# Reading a minibinder's interface with polymerase subunit theta

A phenylalanine projects from a helix of the target, DNA polymerase III subunit theta from Enterobacterales, with nonpolar neighbours close by and a more polar stretch further along. A 69-residue minibinder lays its first and third helices against this surface. Every structure and binding outcome here is computed, not measured.

Target sequence: MSHFNIAEKSKEEQDKANVDLAASGVAFKEWLEHCVSIEEVASMQPSYLQDFFKERLSFYRDKLPQKRQWESGFPPRGLPVLAYVNRVYELAMYKTEGWFYLDDGRFDKKAEVDPKYWMMLPPYPSR

Starting binder: SRYEEARAGFEMYKKILVDHMNEFIRKTPDYKKLIKKIKEADELEDIDEKFDKLFEIHDLLEKAIKKLR

Predicted complex (target, then binder):
């Protein structure tokens, strides 16, 4: 009488699964700095799922640990960053009055030499 | 550290692949084969080799899902 019939996934659900996998593969190859052509991979996806491919690629890019790169110029004010100055790394913050380095748990040590390069700090670890 | 980020990325990609396997190919002959390959990827020591294995599994999974049509 009662049967546990698992309905097969629809063709659309199967197509979306393959597009999602393709997007994830692109995001991870980019993240690992492997060679990948986003345009070539996108061209292999069904035309009706092109927007879905782009949405999923953005989703996976956002979930991956950010690739940190040295930036020049000024970060957003009040944001703790990793600075590179005088061939050392310093924790720093750009405030209204300029750059400050971490000292005794606070960003209160006015920089004598401004960092030329900075990058985003990684997320805090889990408790 | 960059190595810890790489391992977090490996676990994330593995979960994506396993979730698709469980949802789409669980009842096919390919399921057991690909789950075994996931375990092989877990047992590798080198992070680059681990990702190469996941990309191989990805390609096989993509083909397995297409066969369902």
């Amino acid at each position: 009488m009662s049967h546990f019939n698992i309905a097969e996934k629809s063709k659309e659900e199967q197509d979306k699964a393959n597009v999602d996998l393709a997007a994830s593969g692109v995001a991870f190859k980019e993240w690992l700095e492997h060679c990948v052509s986003i345009e070539e991979v996108a061209s292999m996806q069904p035309s009706y799922l092109q927007d879905f491919f782009k949405e999923r690629l953005s989703f996976y890019r956002d979930k991956l640990p950010q690739k940190r790169q040295w930036e020049s110029g000024f970060p957003p004010r009040g944001l703790p960053v990793l600075a590179y100055v005088n061939r050392v790394y310093e924790l720093a913050m750009y405030k209204t009055e300029g750059w400050f380095y971490l000292d005794d748990g606070r960003f209160d040590k006015k920089a004598e030499v401004d960092p030329k390069y900075w990058m985003m700090l990684p997320p805090y670890p889990s408790r | 550290s960059r190595y810890e980020e790489a391992r977090a990325g490996f676990e994330m990609y593995k979960k994506i692949l396993v979730d698709h396997m469980n949802e789409f190919i669980r009842k096919t002959p390919d399921y057991k084969k690909l789950i075994k390959k996931i375990k092989e990827a877990d047992e590798l020591e080198d992070i680059d080799e681990k990702f190469d294995k996941l990309f191989e599994i990805h390609d096989l999974l993509e083909k397995a899902i297409k066969k369902l049509r």

That phenylalanine is the target's Phe28, and the binder's Met12, Tyr13, Ile16 and Phe55 surround it. Each variant is compared with the parent sequence, meaning the best design so far. All mutations are in the binder.

## Around the target's Phe28

Is the variant with asparagine in place of Phe55 a stronger binder?

Prediction: No, it is weaker. Phe55, on the third helix, lies against the target's Phe28, Lys29 and Leu32, and with asparagine the binder cannot be placed reliably. A small polar group probably covers this greasy patch poorly. Phe55 stays.

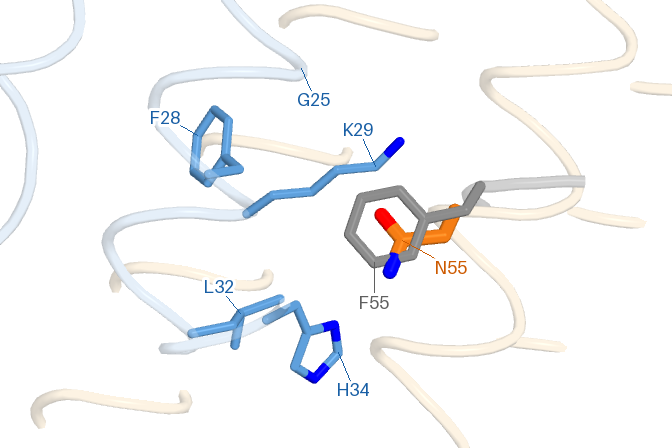
Asparagine (orange) in place of Phe55 (gray), with the target's Phe28, Lys29 and Leu32 in blue. Only one of the repeated predictions is pictured each time, with dashes for its possible hydrogen bonds; the text follows the consensus of the predictions, so the two can differ.

How does leucine in place of Met12 alter the way the binder recognises the target?

Prediction: Recognition is essentially unchanged. From the first helix, both side chains meet the target's Phe28 and Lys63, and leucine also reaches its Leu64. Either nonpolar residue seems to serve, and methionine remains.

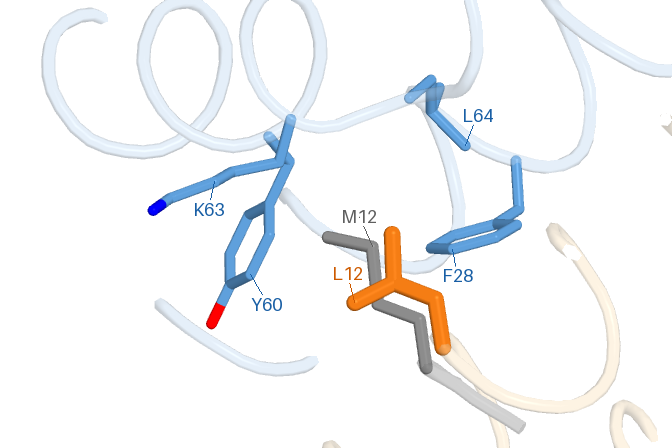
Leucine in place of Met12, beside the target's Phe28, Lys63 and Leu64.

## Along the target helix, from Gln14 to Leu32

Would the binder bind better or worse with phenylalanine in place of Leu68?

Prediction: Neither, it should be similar. Leu68, at the end of the third helix, grazes the target's Gln14. Phenylalanine hydrogen-bonds to that residue through its own backbone, which needs no ring. The mutation is dropped.

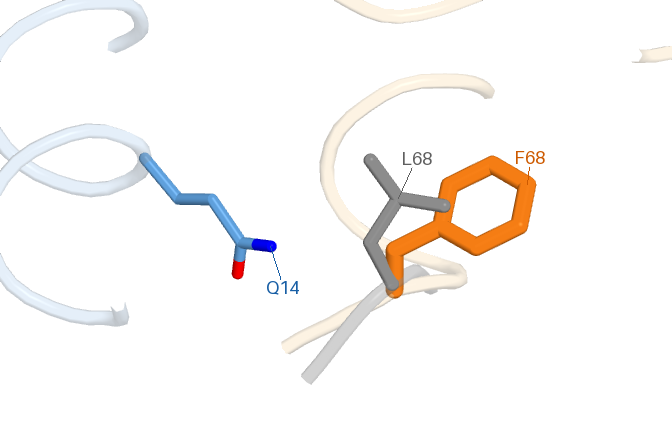
Phenylalanine in place of Leu68, beside the target's Gln14.

Where should the variant with tyrosine in place of His20 rank?

Prediction: Above the parent sequence. Histidine, on the first helix, hydrogen-bonds to the target's Asp20 and touches its Leu21. Tyrosine does both and also rests against the target's Ala17 and Asp20. The larger ring plausibly buries more surface while still offering a donor. Elsewhere, binder Phe24 gains target Gln14 and binder Lys66 loses target Asn18. Tyr20 is carried forward.

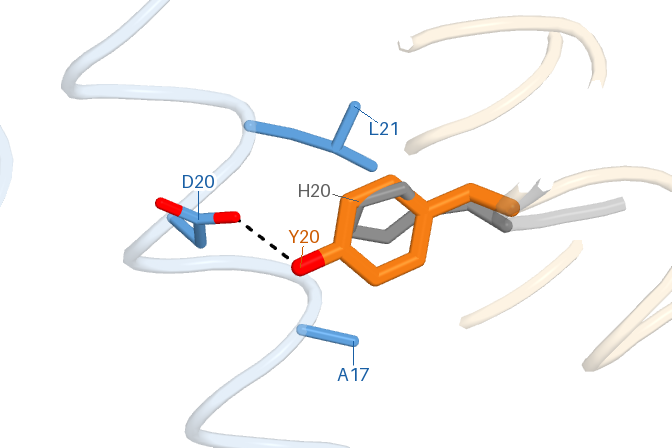
Tyrosine in place of His20, with the target's Ala17, Asp20 and Leu21.

Do leucine in place of Tyr13 and histidine in place of Thr28 make a stronger binder?

Prediction: No, a far weaker one. Leucine keeps tyrosine's contact with the target's Phe28, and the loop histidine newly reaches target Phe4. Binder Phe24 trades the target's Glu13 and Gln14 for its Ile6, suggesting a shifted fit. Neither mutation can be blamed alone, and neither is kept.

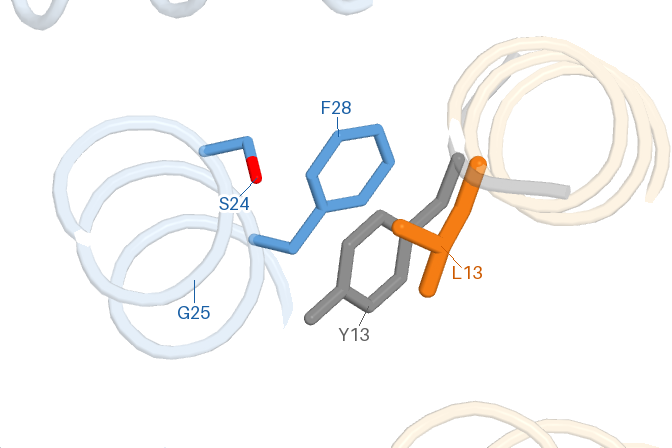
Leucine in place of Tyr13, near the target's Ser24, Gly25 and Phe28.

How do glycine in place of Tyr20 and isoleucine in place of Phe55 alter recognition?

Prediction: It worsens greatly. No dependable bound arrangement emerges. One ring had covered the target's Ala17, Asp20 and Leu21, the other its Phe28, Lys29 and Leu32, so both binder helices probably lose support at once. The parent sequence stands.

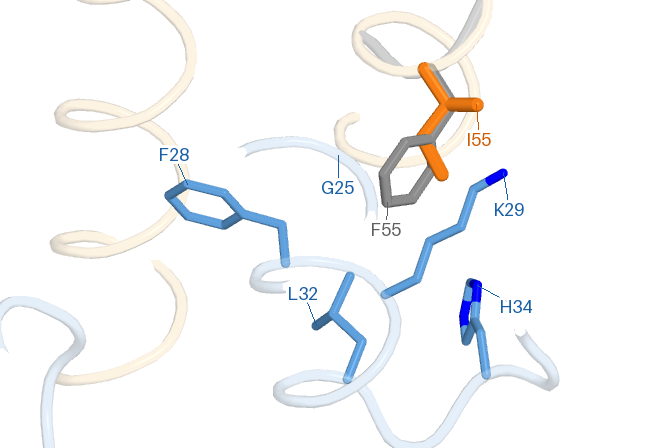
Isoleucine in place of Phe55, with the variant overlaid on the earlier pose, near the target's Phe28, Lys29 and Leu32.

Would binding be better or worse with glutamine in place of Glu62?

Prediction: Better. Glutamate, on the third helix, hardly reaches the target's Asn18. Glutamine hydrogen-bonds to that residue's backbone and leans on target Leu21, while binder Lys66 regains target Asn18. A neutral side chain may settle beside leucine more easily than a charged one. Gln62 joins the parent sequence.

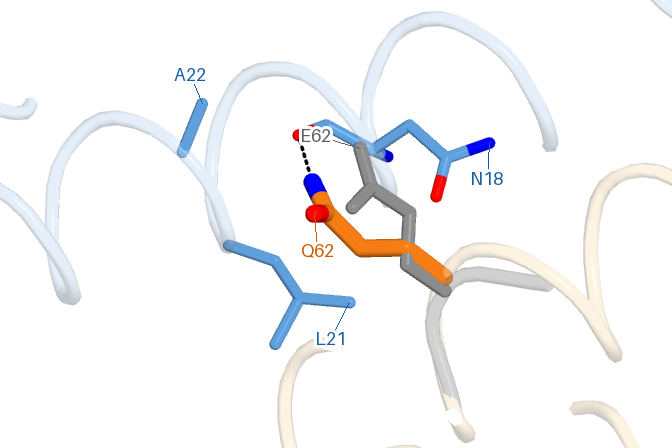
Glutamine in place of Glu62, with the target's Asn18, Leu21 and Ala22.

How should the variant with histidine in place of Met12 be ranked?

Prediction: Far below the parent sequence. Both residues touch the target's Phe28 and Lys63, so the contacts do not explain the drop. Since leucine is tolerated, the site may dislike a rigid, polar ring. Met12 stays.

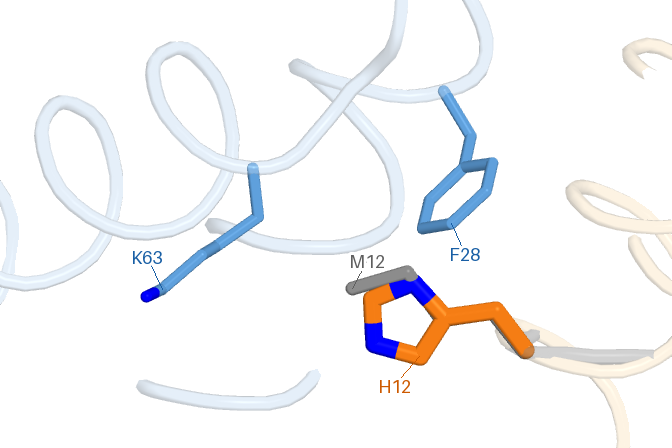
Histidine in place of Met12, with the old binder overlaid on the new pose, beside the target's Phe28 and Lys63.

Is the variant with asparagine in place of His58 a stronger binder?

Prediction: Yes, stronger. From the third helix, either residue touches the target's Leu21 and hydrogen-bonds to its backbone. Binder Gln62 now lies against target Asn18 and bonds to it through its own backbone instead, while binder Lys66 loses that partner. The smaller amide may fit more comfortably, though the contacts give no clear reason. Asn58 is kept.

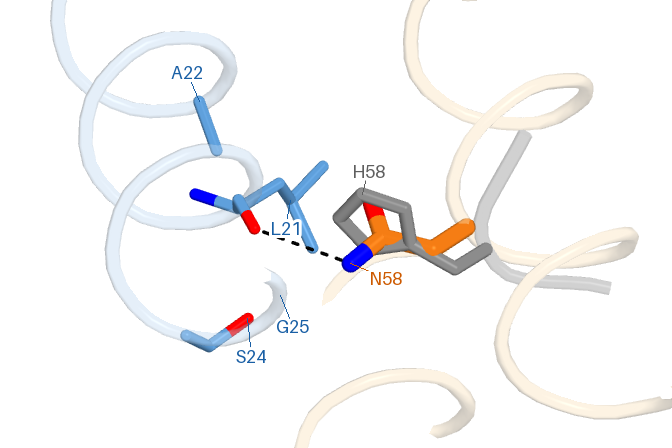
Asparagine in place of His58, near the target's Leu21, Ala22 and Ser24.

## The two ends of the interface

How do phenylalanine in place of Tyr13 and glutamine in place of Arg69 alter recognition?

Prediction: It improves. Position 13 sheds a hydroxyl and still meets the target's Phe28. The terminal arginine forms a salt bridge with target Asp15 but sits near the positive target Lys11. Glutamine rests against that lysine and hydrogen-bonds to the target's Gln14 and Asp15. Relieved repulsion or a greasier ring could be responsible, and both mutations go forward together.

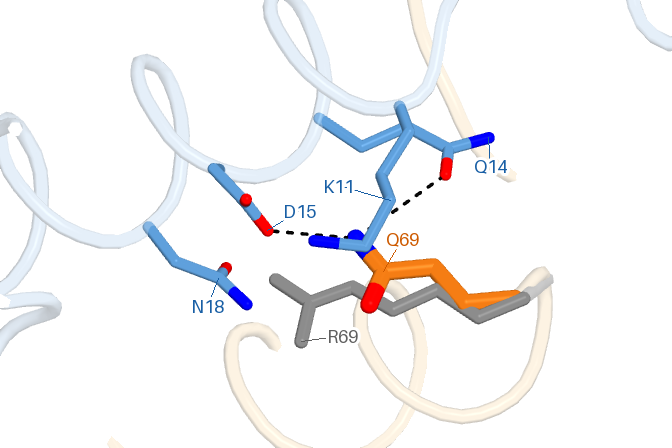
Glutamine in place of Arg69, with the target's Lys11, Gln14 and Asp15.

Would binding be better or worse with glutamine in place of Arg2 and proline in place of Ile65?

Prediction: Much worse. Position 2, previously without a steady partner, bonds to the backbone of target Leu121. Position 65, however, loses the target's Gln14 and Asn18, and binder Tyr20 loses target Asp20. Proline may distort the third helix, although its effect is not isolated. Both mutations are discarded.

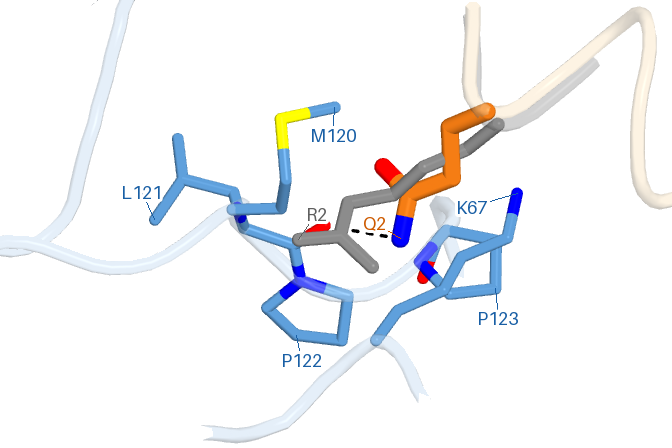
Glutamine in place of Arg2, with the old binder overlaid on the new pose, near the target's Lys67 and Leu121.

Where does the variant with phenylalanine in place of Gly9 and glutamine in place of Ile65 rank?

Prediction: Far below the parent sequence. Where glycine only skims the surface, the ring meets the target's Trp31, Leu64 and Pro65. Glutamine keeps isoleucine's target partners, Gln14 and Asn18, and adds hydrogen bonds to both. Yet binder Tyr20 again loses target Asp20, so gains at the ends may disturb the middle. Neither mutation is kept.

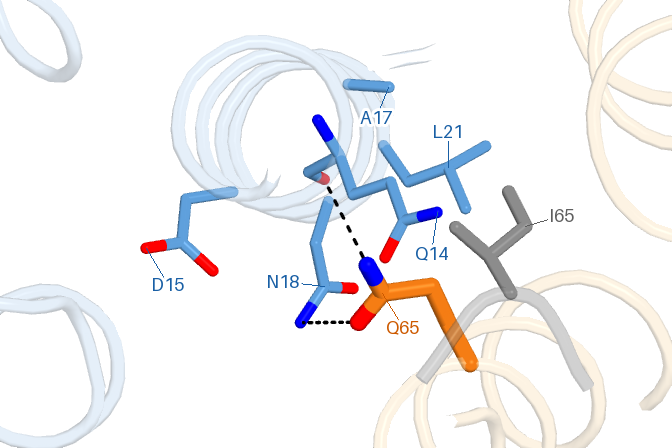
Glutamine in place of Ile65, near the target's Gln14 and Asn18.

Do aspartate in place of Glu5 and proline in place of Ile16 make a stronger binder?

Prediction: No, it binds about as well. Position 5 exchanges a faint touch on target Trp31 for contact with target Pro65, and position 16 nearly loses target Tyr60. Proline usually strains a helix, and the contacts leave this tolerance unexplained. The parent sequence is unchanged.

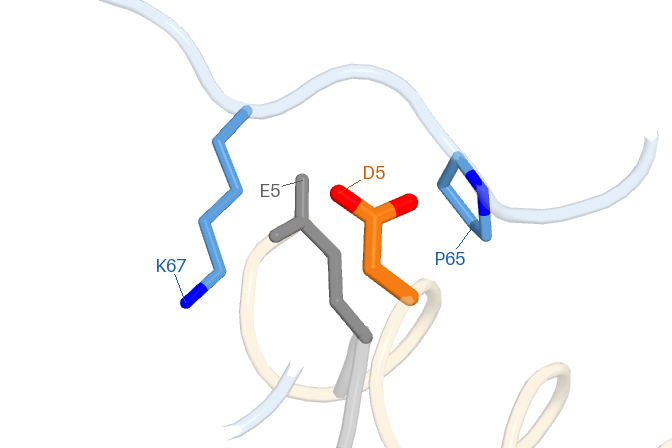
Aspartate in place of Glu5, near the target's Pro65 and Lys67.

## The binding faces of the first and third helices

How does tryptophan in place of Phe55 alter recognition?

Prediction: It stays about the same. Tryptophan retains the target's Phe28, Lys29 and Leu32, adds its Gly25 and His34, and bonds to that glycine's backbone. Phenylalanine apparently covers what matters already, and it remains.

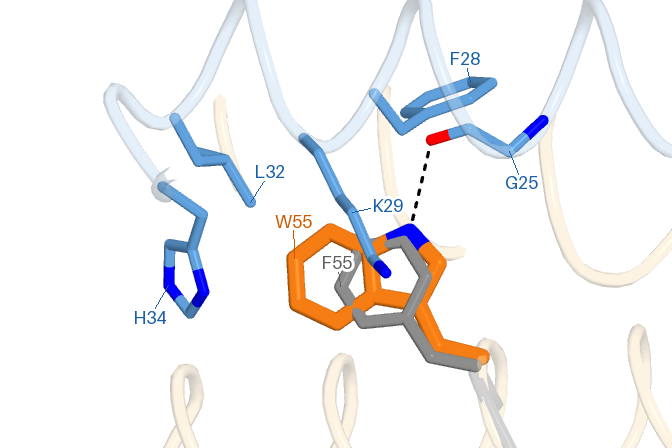
Tryptophan in place of Phe55, with the target's Gly25, Phe28, Lys29, Leu32 and His34.

Would binding be better or worse with tyrosine in place of both Gln62 and Gln69?

Prediction: Worse. Tyr62 keeps the target's Asn18 and bonds to its Gln45, but leaves its Leu21 and Ala22. Tyr69 keeps the hydrogen bond to target Asp15 and loses the one to target Gln14. Either ring could be too bulky, and both glutamines stay.

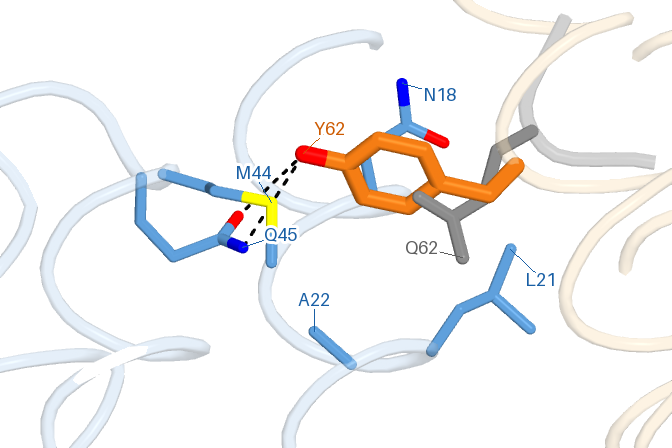
Tyrosine in place of Gln62, near the target's Asn18, Leu21, Ala22 and Gln45.

How should the variant with isoleucine in place of Phe13 be ranked?

Prediction: Below the parent sequence. Both residues touch the target's Phe28, so contacts alone offer no explanation. Isoleucine branches close to the backbone, which may suit this helical position poorly. Phe13 is retained.

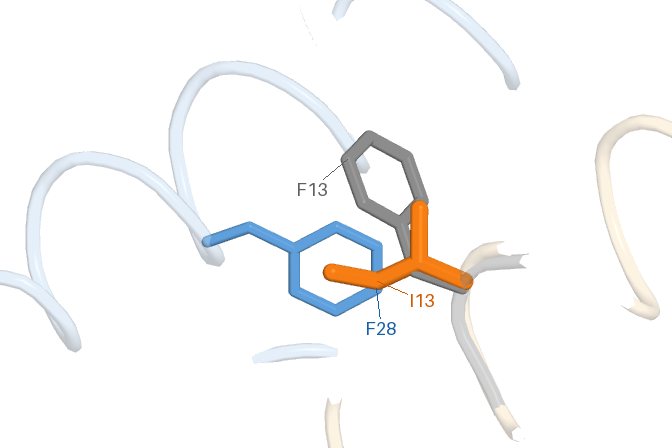
Isoleucine in place of Phe13, with the old binder overlaid on the new pose, beside the target's Phe28.

Is the variant with histidine in place of Ile65 a stronger binder?

Prediction: No, it is weaker. Histidine preserves contact with the target's Gln14 and Asn18 and adds a hydrogen bond to its Asp15. But binder Tyr20 loses target Asp20, and binder Asn58 no longer lies against target Leu21. The ring may nudge the binder out of its seat. Ile65 stays.

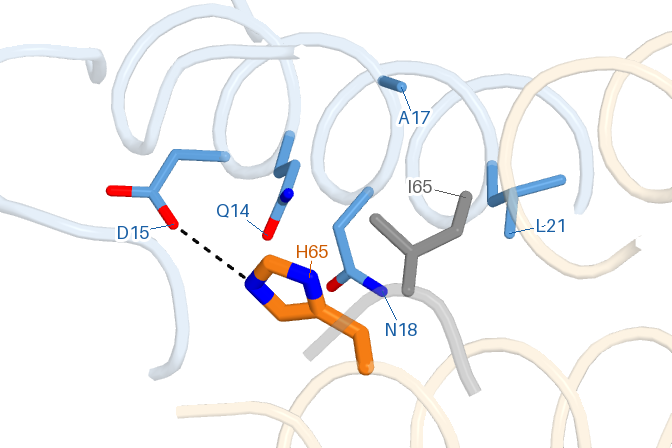
Histidine in place of Ile65, with the target's Gln14, Asp15 and Asn18.

How does leucine in place of both Arg2 and Phe13 alter recognition?

Prediction: It is little changed. Neither residue at position 2 has a steady partner, and Leu13 still meets the target's Phe28. A ring at 13 therefore seems dispensable, which casts suspicion on the loop histidine in the earlier Leu13 variant, though the backgrounds differ. The parent sequence stands.

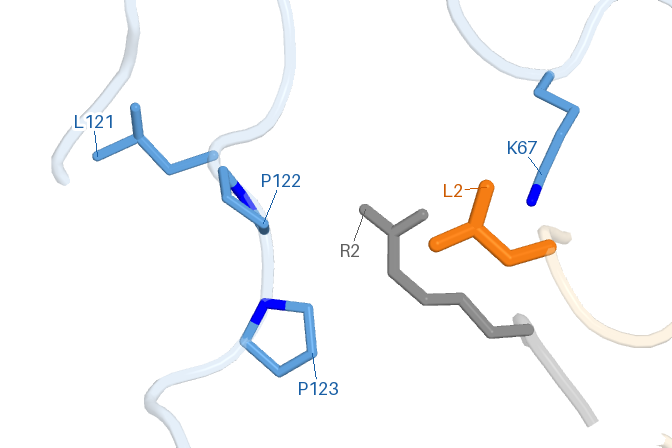
Leucine in place of Arg2, with the target's Lys67, Leu121 and Pro122.

Would binding be better or worse with methionine in place of Gln62?

Prediction: Neither, it should be similar. Both lie against the target's Asn18, Leu21 and Ala22, and the hydrogen bond from the binder's backbone survives. This suggests that neutrality and shape matter more here than the amide. Gln62 remains.

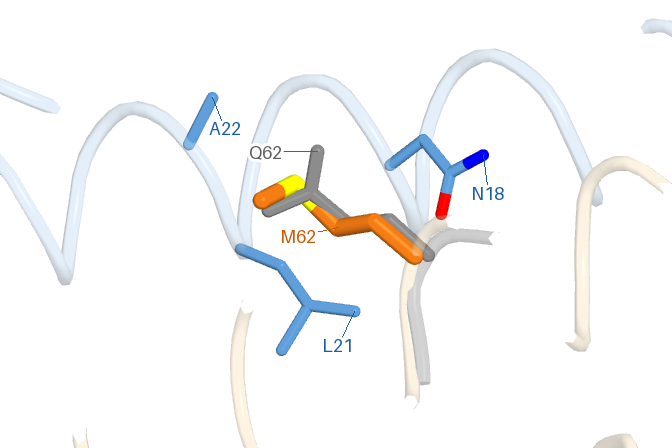
Methionine in place of Gln62, with the target's Asn18, Leu21 and Ala22.

## The whole interface

The best design carries Phe13, Tyr20, Asn58, Gln62 and Gln69. It is predicted to bind far better than the start, with a confidently modelled interface.

Final binder: SRYEEARAGFEMFKKILVDYMNEFIRKTPDYKKLIKKIKEADELEDIDEKFDKLFEINDLLQKAIKKLQ

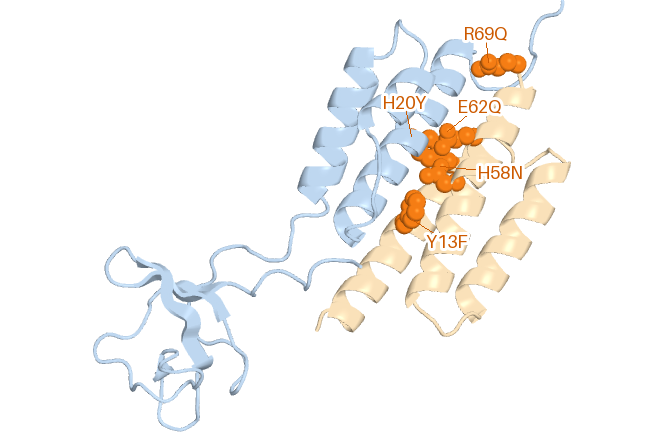
The final complex, with the target pale blue, the binder pale orange and side chains that differ from the start as orange spheres.

What does this target want? Around its Phe28, the predictions favor nonpolar cover: an aromatic ring at binder position 55 alongside Phe51, methionine or leucine at 12, and phenylalanine or perhaps leucine at 13. Around the target's Asp20 and Leu21, they favor tyrosine at binder position 20, asparagine at 58, and a neutral, flexible chain at 62. Toward the polar end, they favor isoleucine at 65 and glutamine at 69, although that glutamine is never tested alone.

The predictions argue against asparagine at 55, histidine at 12 or 65, isoleucine at 13 and glutamate at 62. They also discourage adding contacts at the edges when the binder's Tyr20 loses its hold on the target's Asp20 in exchange.